# Nanobody mutations at the surface of a DUF1878 protein

The target was a DUF1878 domain-containing protein from a Bacillus species, and the binder was a 122-residue nanobody.

Target sequence: MRGRGRGMNMGLEKLAEKIAMLEFHQKLLLQMISGNKDKFNKLIIQKAVTEKELTVINELCEKLSIELEEQKAEGFVHFHPLFEEFTDAIRHKLQPKETVHAMFDQGIFMPLMTEFKKYV

Starting nanobody: QVQLQESGGGLVQAGGSLRLSCAASGTTSSIKAYGWYRQAPGKERELVASITSRGVANYADSVKGRFTISRDNAKNTVYLQMNSLKPEDTAVYYCAVALNNLWPILNLYDYWGQGTQVTVSS

Folding the sequences together gives this model.
Amino acid sequence: MRGRGRGMNMGLEKLAEKIAMLEFHQKLLLQMISGNKDKFNKLIIQKAVTEKELTVINELCEKLSIELEEQKAEGFVHFHPLFEEFTDAIRHKLQPKETVHAMFDQGIFMPLMTEFKKYV
Amino acid sequence: QVQLQESGGGLVQAGGSLRLSCAASGTTSSIKAYGWYRQAPGKERELVASITSRGVANYADSVKGRFTISRDNAKNTVYLQMNSLKPEDTAVYYCAVALNNLWPILNLYDYWGQGTQVTVSS
Repeated sequence: MRGRGRGMNMGLEKLAEKIAMLEFHQKLLLQMISGNKDKFNKLIIQKAVTEKELTVINELCEKLSIELEEQKAEGFVHFHPLFEEFTDAIRHKLQPKETVHAMFDQGIFMPLMTEFKKYV
Repeated sequence: QVQLQESGGGLVQAGGSLRLSCAASGTTSSIKAYGWYRQAPGKERELVASITSRGVANYADSVKGRFTISRDNAKNTVYLQMNSLKPEDTAVYYCAVALNNLWPILNLYDYWGQGTQVTVSS
């Protein structure tokens, strides 16, 4: 077991070195990206948002966008309950004000983010 | 695996209208979203509009209220109705498709068309 444990530690050390290298390369690549078109992409990388978590956020924003248009057609002009649902879903990793601005600046879910900016 | 052909571009006077079409062929059952991008000389390519599989549309601020994206899933075609055109709208317009629902919010698309020129004269 000790011999196998030492061999496994060397394998884990090589994996840790590869991960460290990839994290360093990621940091360099992030610095090479500029402009407003990538603000949300940079945020999800910086906050380690997983693809699974992002899928949930995307599905929620699609749902909320549909609800927004329905509520506008009904004559609503205040959408704070939609904003609360959004913030509740993201606050475990993302700050609402920063996220709304990043999504707006990147140009995604614009009808929704235009309204949400009013509450941040 | 997906090929895109844009059409409907041309020369138009300011205040005029154009309708762009983009026909998709190949493995079209895998398409989840469409986007329209444009690129003017010396500028970076920018998003104009996108539409998801559920019909949720998104527009750049510069075209909001003037342009309308729509899709006909039976024909595997996306449209861009462009009204109240301005000289600033002059660009090559590109159609794009995403095979994953996440890609559009990341400004990622899997296949791109060749582009169609739109020129708006004053």

Residues are numbered sequentially along each chain, not by an antibody scheme. Every structure and binding effect described here was computed, not measured.

The starting nanobody lay across a largely helical surface. In its CDR2, T52, R54 and V56 gathered around target E62, while N58 reached the target loop at G107 to F109. Its CDR3 rested L102, I105 and L106 around target L54, and its framework residues E44 and R45 met target K37. Each round mutated the parent sequence, meaning the best design so far, and was judged against it.

## Round 1: N58G

Binder N58 hydrogen-bonded to the backbone of target G107, F109 and M110 and lay against I108 and M110. Replacing it with glycine was predicted to destabilize the complex. Glycine made no lasting contact, the nanobody settled differently, and its T52 and R54 lost target E62. A side chain able to bond to this loop probably helped hold CDR2 in place.

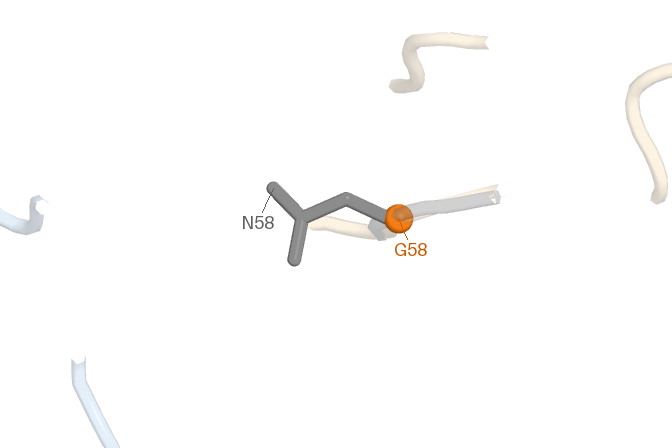
N58G, with the old binder overlaid on the new pose; close-ups show the old side chain in gray, the new in orange and target residues in blue, though none is near enough here. Only one of the repeated predictions is pictured each time, with dashes for its possible hydrogen bonds; a bond that most other predictions lack is treated as absent in the text.

## Round 2: T52H

Binder T52 touched target E62 and hydrogen-bonded to it. With histidine, predicted binding was reduced. The new ring only grazed E62, and the neighboring R54 and V56 lost that glutamate too. Histidine can donate a hydrogen bond, but it was probably too bulky to stand in for a compact hydroxyl group.

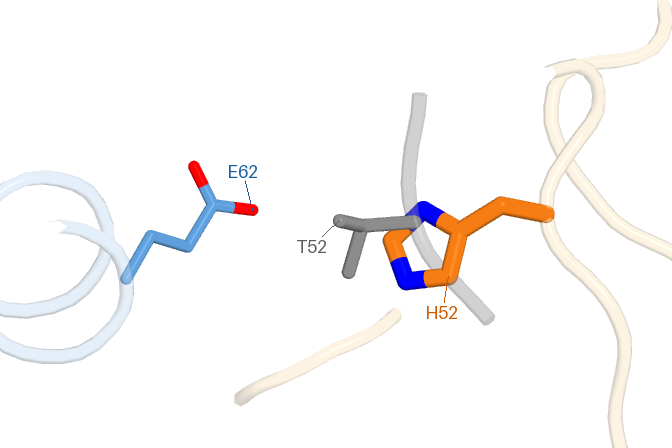
T52H beside target E62.

## Round 3: L106F

Binder L106 sat against target N41 and L54, with a backbone hydrogen bond to N41. Phenylalanine was predicted to be very harmful. It kept both neighbors and reached target I44, but its backbone bond was gone, and binder I105 left target I108 and F109. The rigid ring seems to have fitted only by rearranging CDR3.

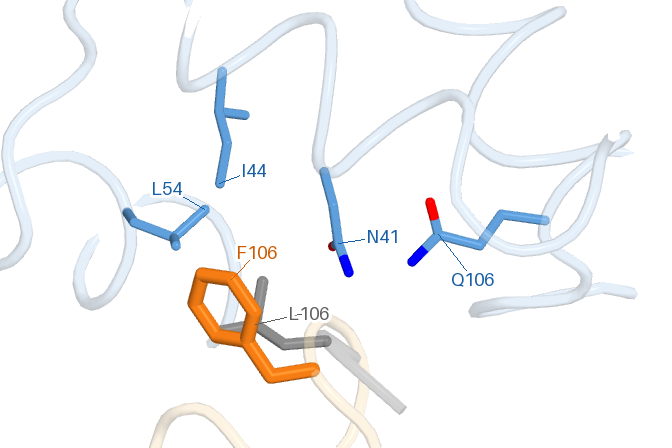
L106F with target N41, I44, L54 and Q106.

## Round 4: V56T

Binder V56 rested against target E62 and I66. The predicted effect of threonine was negative. It held no persistent contact, the binder changed position, and its T52 and R54 let go of target E62. Because threonine has nearly the shape of valine, the result suggests that this spot needed a nonpolar surface.

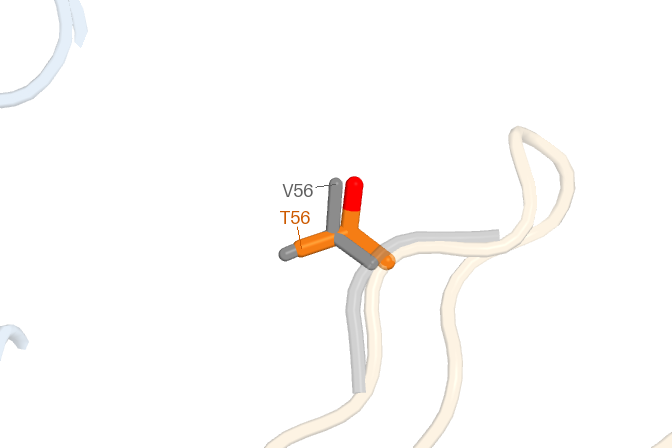
V56T, with the old binder overlaid on the new pose and no target residue near enough to draw.

## Round 5: N101H

Binder N101, in CDR3, hydrogen-bonded through its backbone to target N58. Histidine was predicted to stabilize the complex, and the mutant became the parent sequence. The backbone bond remained, while binder I105 gained target F40 and binder N107 moved its hydrogen bond from the backbone of target K37 to that of Q106. Histidine added no contact of its own, so any benefit may have come from how the loop sat.

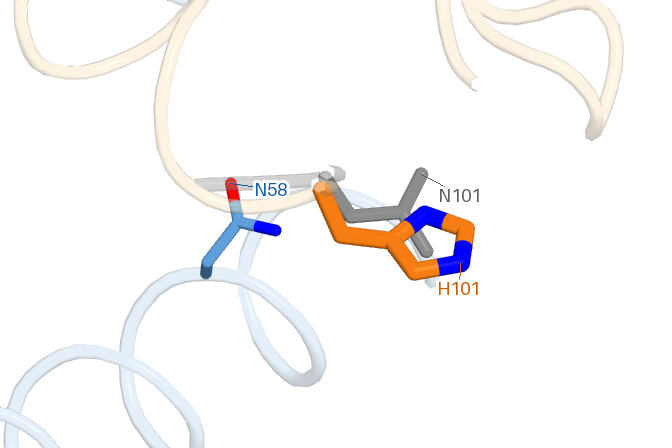
N101H beside target N58.

## Round 6: L102A

Binder L102 spanned target E51, L54, T55 and N58 along one helix. Predicted binding fell when it was shortened to alanine, which reached only L54 and T55. Binder N100 and W103 formed hydrogen bonds to target E51, but I105 and N107 lost theirs to target Q106. The new polar contacts apparently could not replace leucine's coverage of the helix.

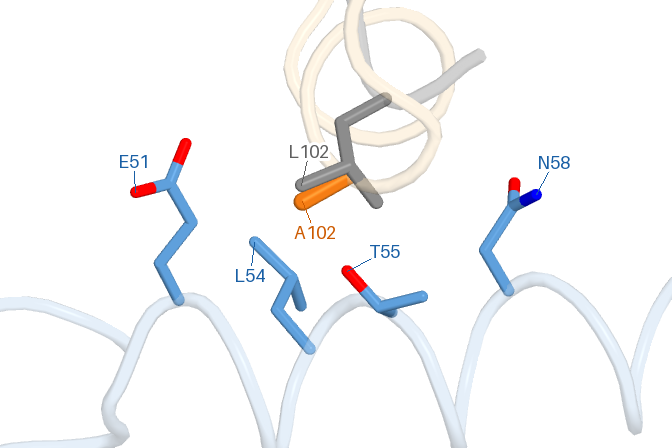
L102A with target E51, L54, T55 and N58.

## Round 7: Y59S

Binder Y59, in CDR2, only brushed target M110. Serine was predicted to be helpful, and it was carried forward. It touched M110 just as lightly, and no other contact changed, so the contacts did not explain the gain.

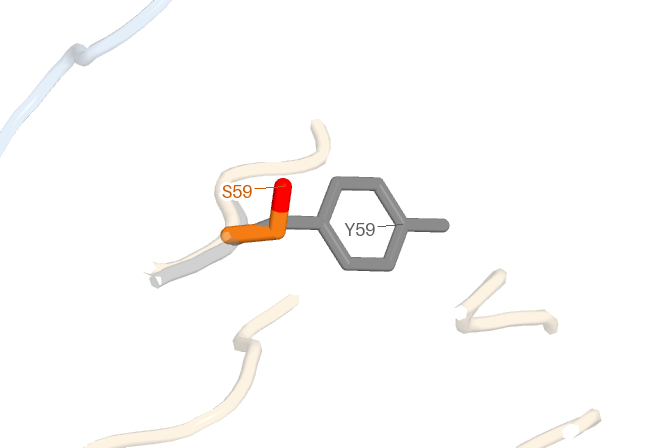
Y59S, with no target residue near enough to draw.

## Round 8: N58S

Binder N58 was again bonded to the backbone of target G107, F109 and M110, and lay against I108 and M110. With serine, predicted binding was improved, and the mutation joined the parent sequence. Serine gave up the packing but preserved the hydrogen bonds, and framework D61 came against target F104. Taken with the glycine result, this suggested that the polar group mattered more than bulk, and that a shorter side chain let the surfaces approach.

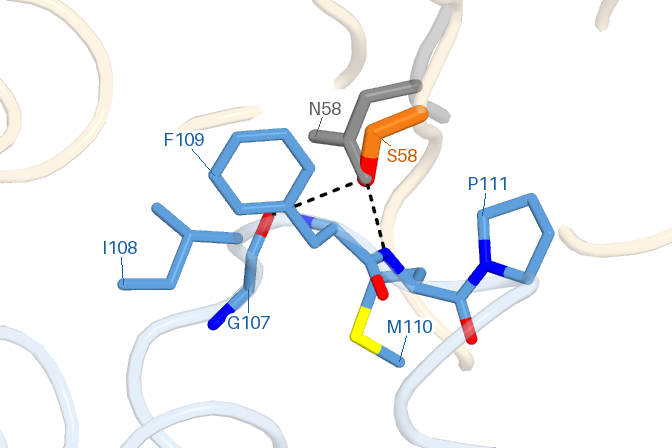
N58S with target G107, I108, F109, M110 and P111.

## Round 9: A33G

Binder A33, in CDR1, had no regular contact with the target. Glycine was predicted to be harmful, although it made no contact either and the interface looked the same. The contacts offered no explanation, though the extra flexibility of glycine may have loosened the nanobody itself.

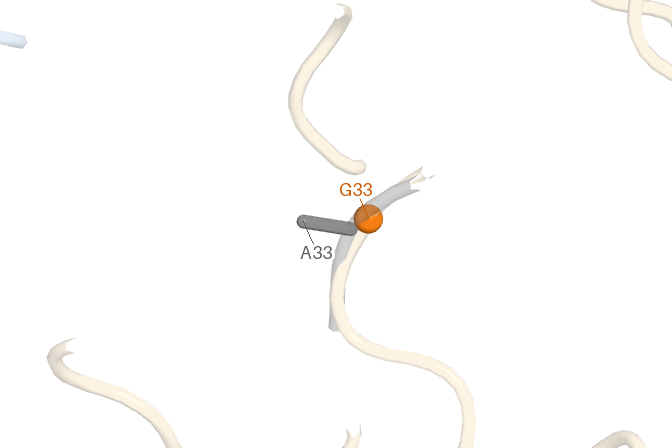
A33G, with no target residue near enough to draw.

## Round 10: I105M

Binder I105 nestled among target F40, L54, N58 and F109, with a backbone hydrogen bond to Q106. Methionine left predicted binding essentially unchanged and was not adopted. It reproduced these contacts, although binder L102 lost target T55 and binder L106 lost target L54. This mostly hydrophobic site seemed to accept another aliphatic side chain of similar volume.

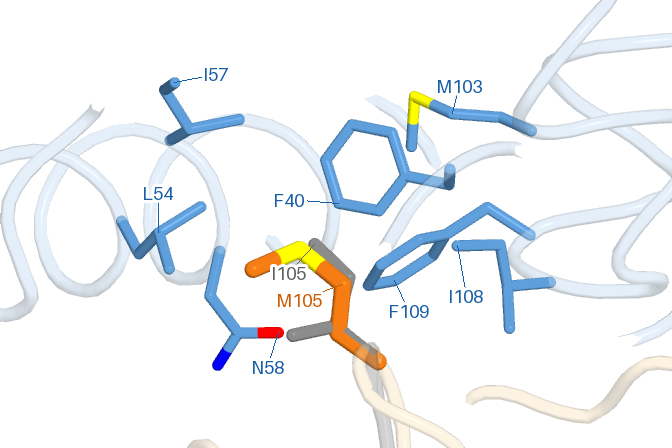
I105M with target F40, L54, I57, N58, M103, I108 and F109.

## Round 11: P104K

Binder P104 made only glancing contact with target I108. Lysine was predicted to destabilize the complex strongly. It formed a salt bridge with target E62 and touched F109, but binder T52 lost its hydrogen bond to E62, and binder V56 left target E62 and S65. Lysine may have competed with CDR2 for the glutamate, and removing proline may also have relaxed CDR3.

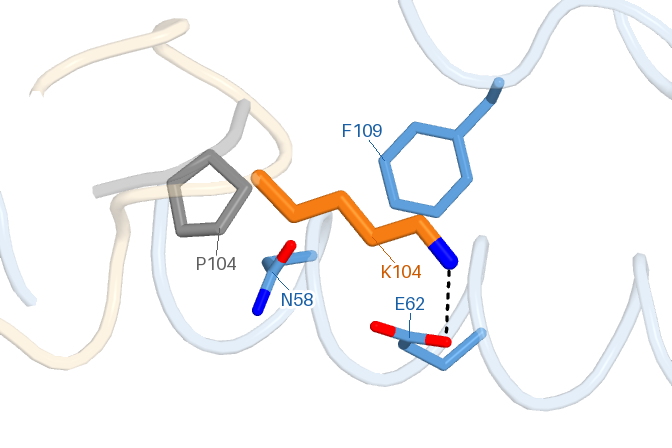
P104K with target N58, E62 and F109.

## Round 12: L106G

Binder L106 still lay against target N41 and L54, its backbone bonded to N41. For glycine, the predicted effect was strongly negative. Only a faint contact with N41 survived, and binder N107 lost its bond to target Q106. Since phenylalanine had also fared poorly, the site probably needed a side chain close to leucine in size and shape.

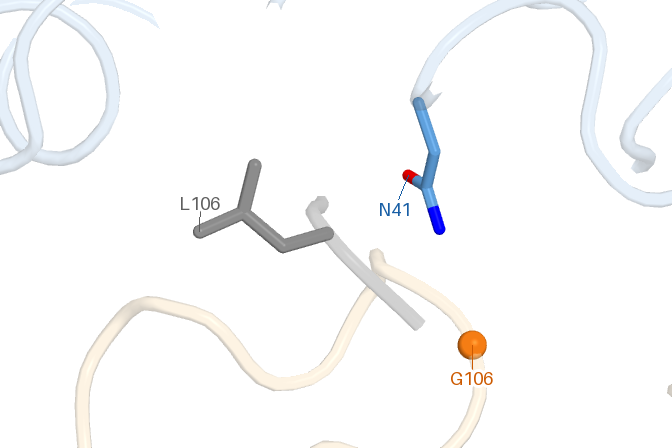
L106G beside target N41, with the old binder overlaid on the new pose.

## Round 13: W103Y

Binder W103 was in CDR3 but had no lasting contact with the target. Tyrosine was predicted to be harmless, though it brought no gain and was not kept. It also stayed clear of the target, which was probably why either aromatic ring would serve.

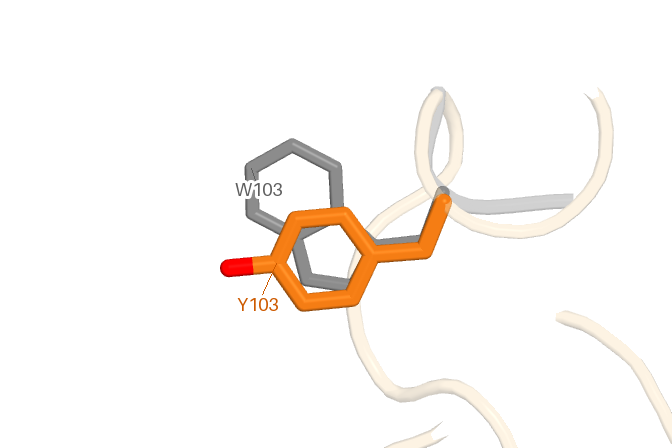
W103Y, with no target residue near enough to draw.

## Round 14: R54I

In the parent sequence, binder R54 formed a salt bridge with target E62 and leaned on E62 and I66. Isoleucine sharply reduced predicted binding. It made no stable contact, and binder T52 and V56 lost their hold on E62 as well. Arginine's reach and positive charge probably secured this whole CDR2 cluster.

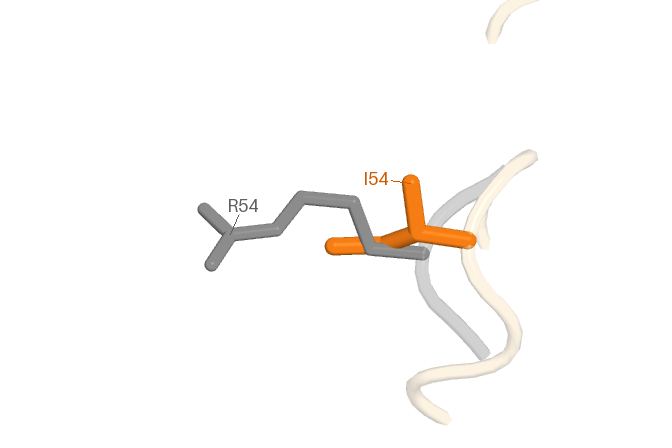
R54I, with the old binder overlaid on the new pose and no target residue near enough to draw.

## Round 15: V56K

Binder V56 by now touched target E62, S65, I66 and F109. Lysine was predicted to be highly destabilizing. Despite the nearby glutamate, it found no steady partner. The nanobody moved, breaking hydrogen bonds from its T52 to target E62 and from its S58 to target G107 and M110. As with threonine, a polar group seemed unsuited to this snug, partly hydrophobic site.

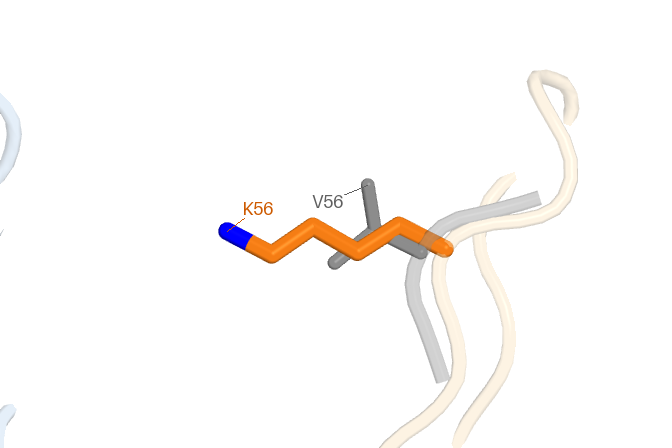
V56K, with the old binder overlaid on the new pose and no target residue near enough to draw.

## Round 16: I105P

Binder I105 occupied the space among target F40, L54, N58 and F109 and bonded to Q106 through its backbone. With proline, predicted binding was greatly reduced. The backbone bond and the N58 contact persisted, but F40, L54 and F109 were lost. Unlike methionine, proline was probably too short to reach these hydrophobic residues, and it may have constrained the loop.

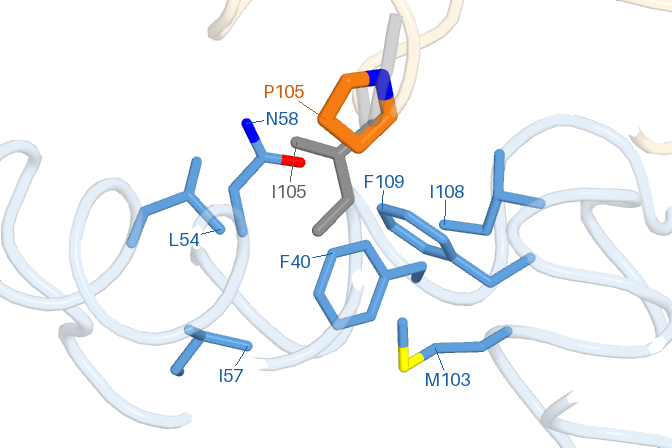
I105P with target F40, L54, I57, N58, M103, I108 and F109.

## Round 17: L106F

Phenylalanine was tried at binder position 106 in the updated parent sequence, where leucine still met target N41 and L54. The predicted effect was strongly negative. This time the ring lost both neighbors and merely skimmed target Q106, while binder N107 lost its bond to that residue. The ring sat differently than in round 3, but both models suggested that it did not fit leucine's place.

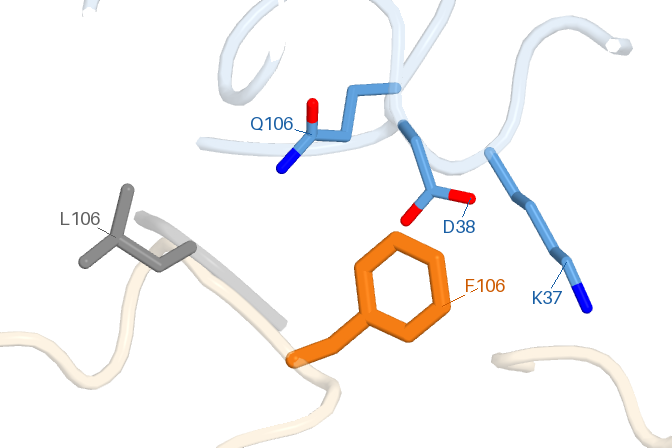
L106F with target K37, D38 and Q106, and the old binder overlaid on the new pose.

## The final design

The best design was the parent sequence from round 8, carrying N58S/Y59S/N101H. Its predicted binding was far better than that of the starting nanobody, and its interface was modelled with confidence.

Final nanobody: QVQLQESGGGLVQAGGSLRLSCAASGTTSSIKAYGWYRQAPGKERELVASITSRGVASSADSVKGRFTISRDNAKNTVYLQMNSLKPEDTAVYYCAVALNHLWPILNLYDYWGQGTQVTVSS

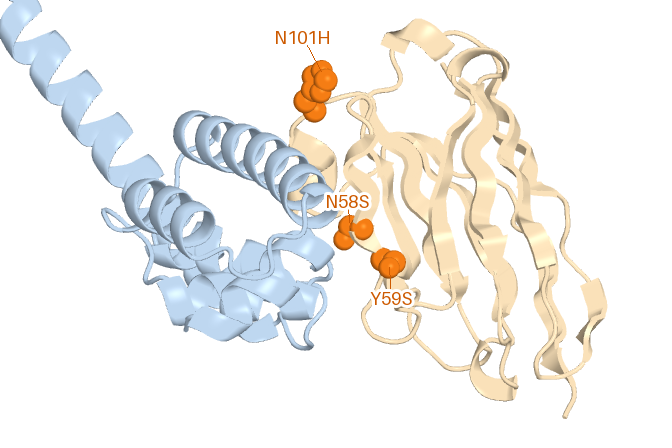
The final complex, with the target in pale blue, the binder in pale orange and the side chains that differ from the start as orange spheres.

## What this target wants from a binder

The predictions favored two anchoring regions. In CDR2, target E62 was best served by a compact hydrogen-bond donor at binder position 52, arginine at 54 and a small nonpolar side chain at 56. Binder position 58 needed a polar group, preferably serine, for the backbone of target G107, F109 and M110.

In CDR3, the predictions favored aliphatic side chains around target L54: leucine at binder position 102 along the helix, isoleucine or methionine at 105 toward target F40 and F109, and leucine at 106 beside target N41. Binder H101 and S59 were preferred without adding contacts of their own, and position 103 accepted either tryptophan or tyrosine.

The predictions argued against glycine at binder positions 33, 58 and 106, short side chains at 102 and 105, rings at 52 and 106, isoleucine at 54, and polar groups at 56. They also disfavored lysine in place of binder P104, whose new salt bridge came with the loss of existing CDR2 contacts.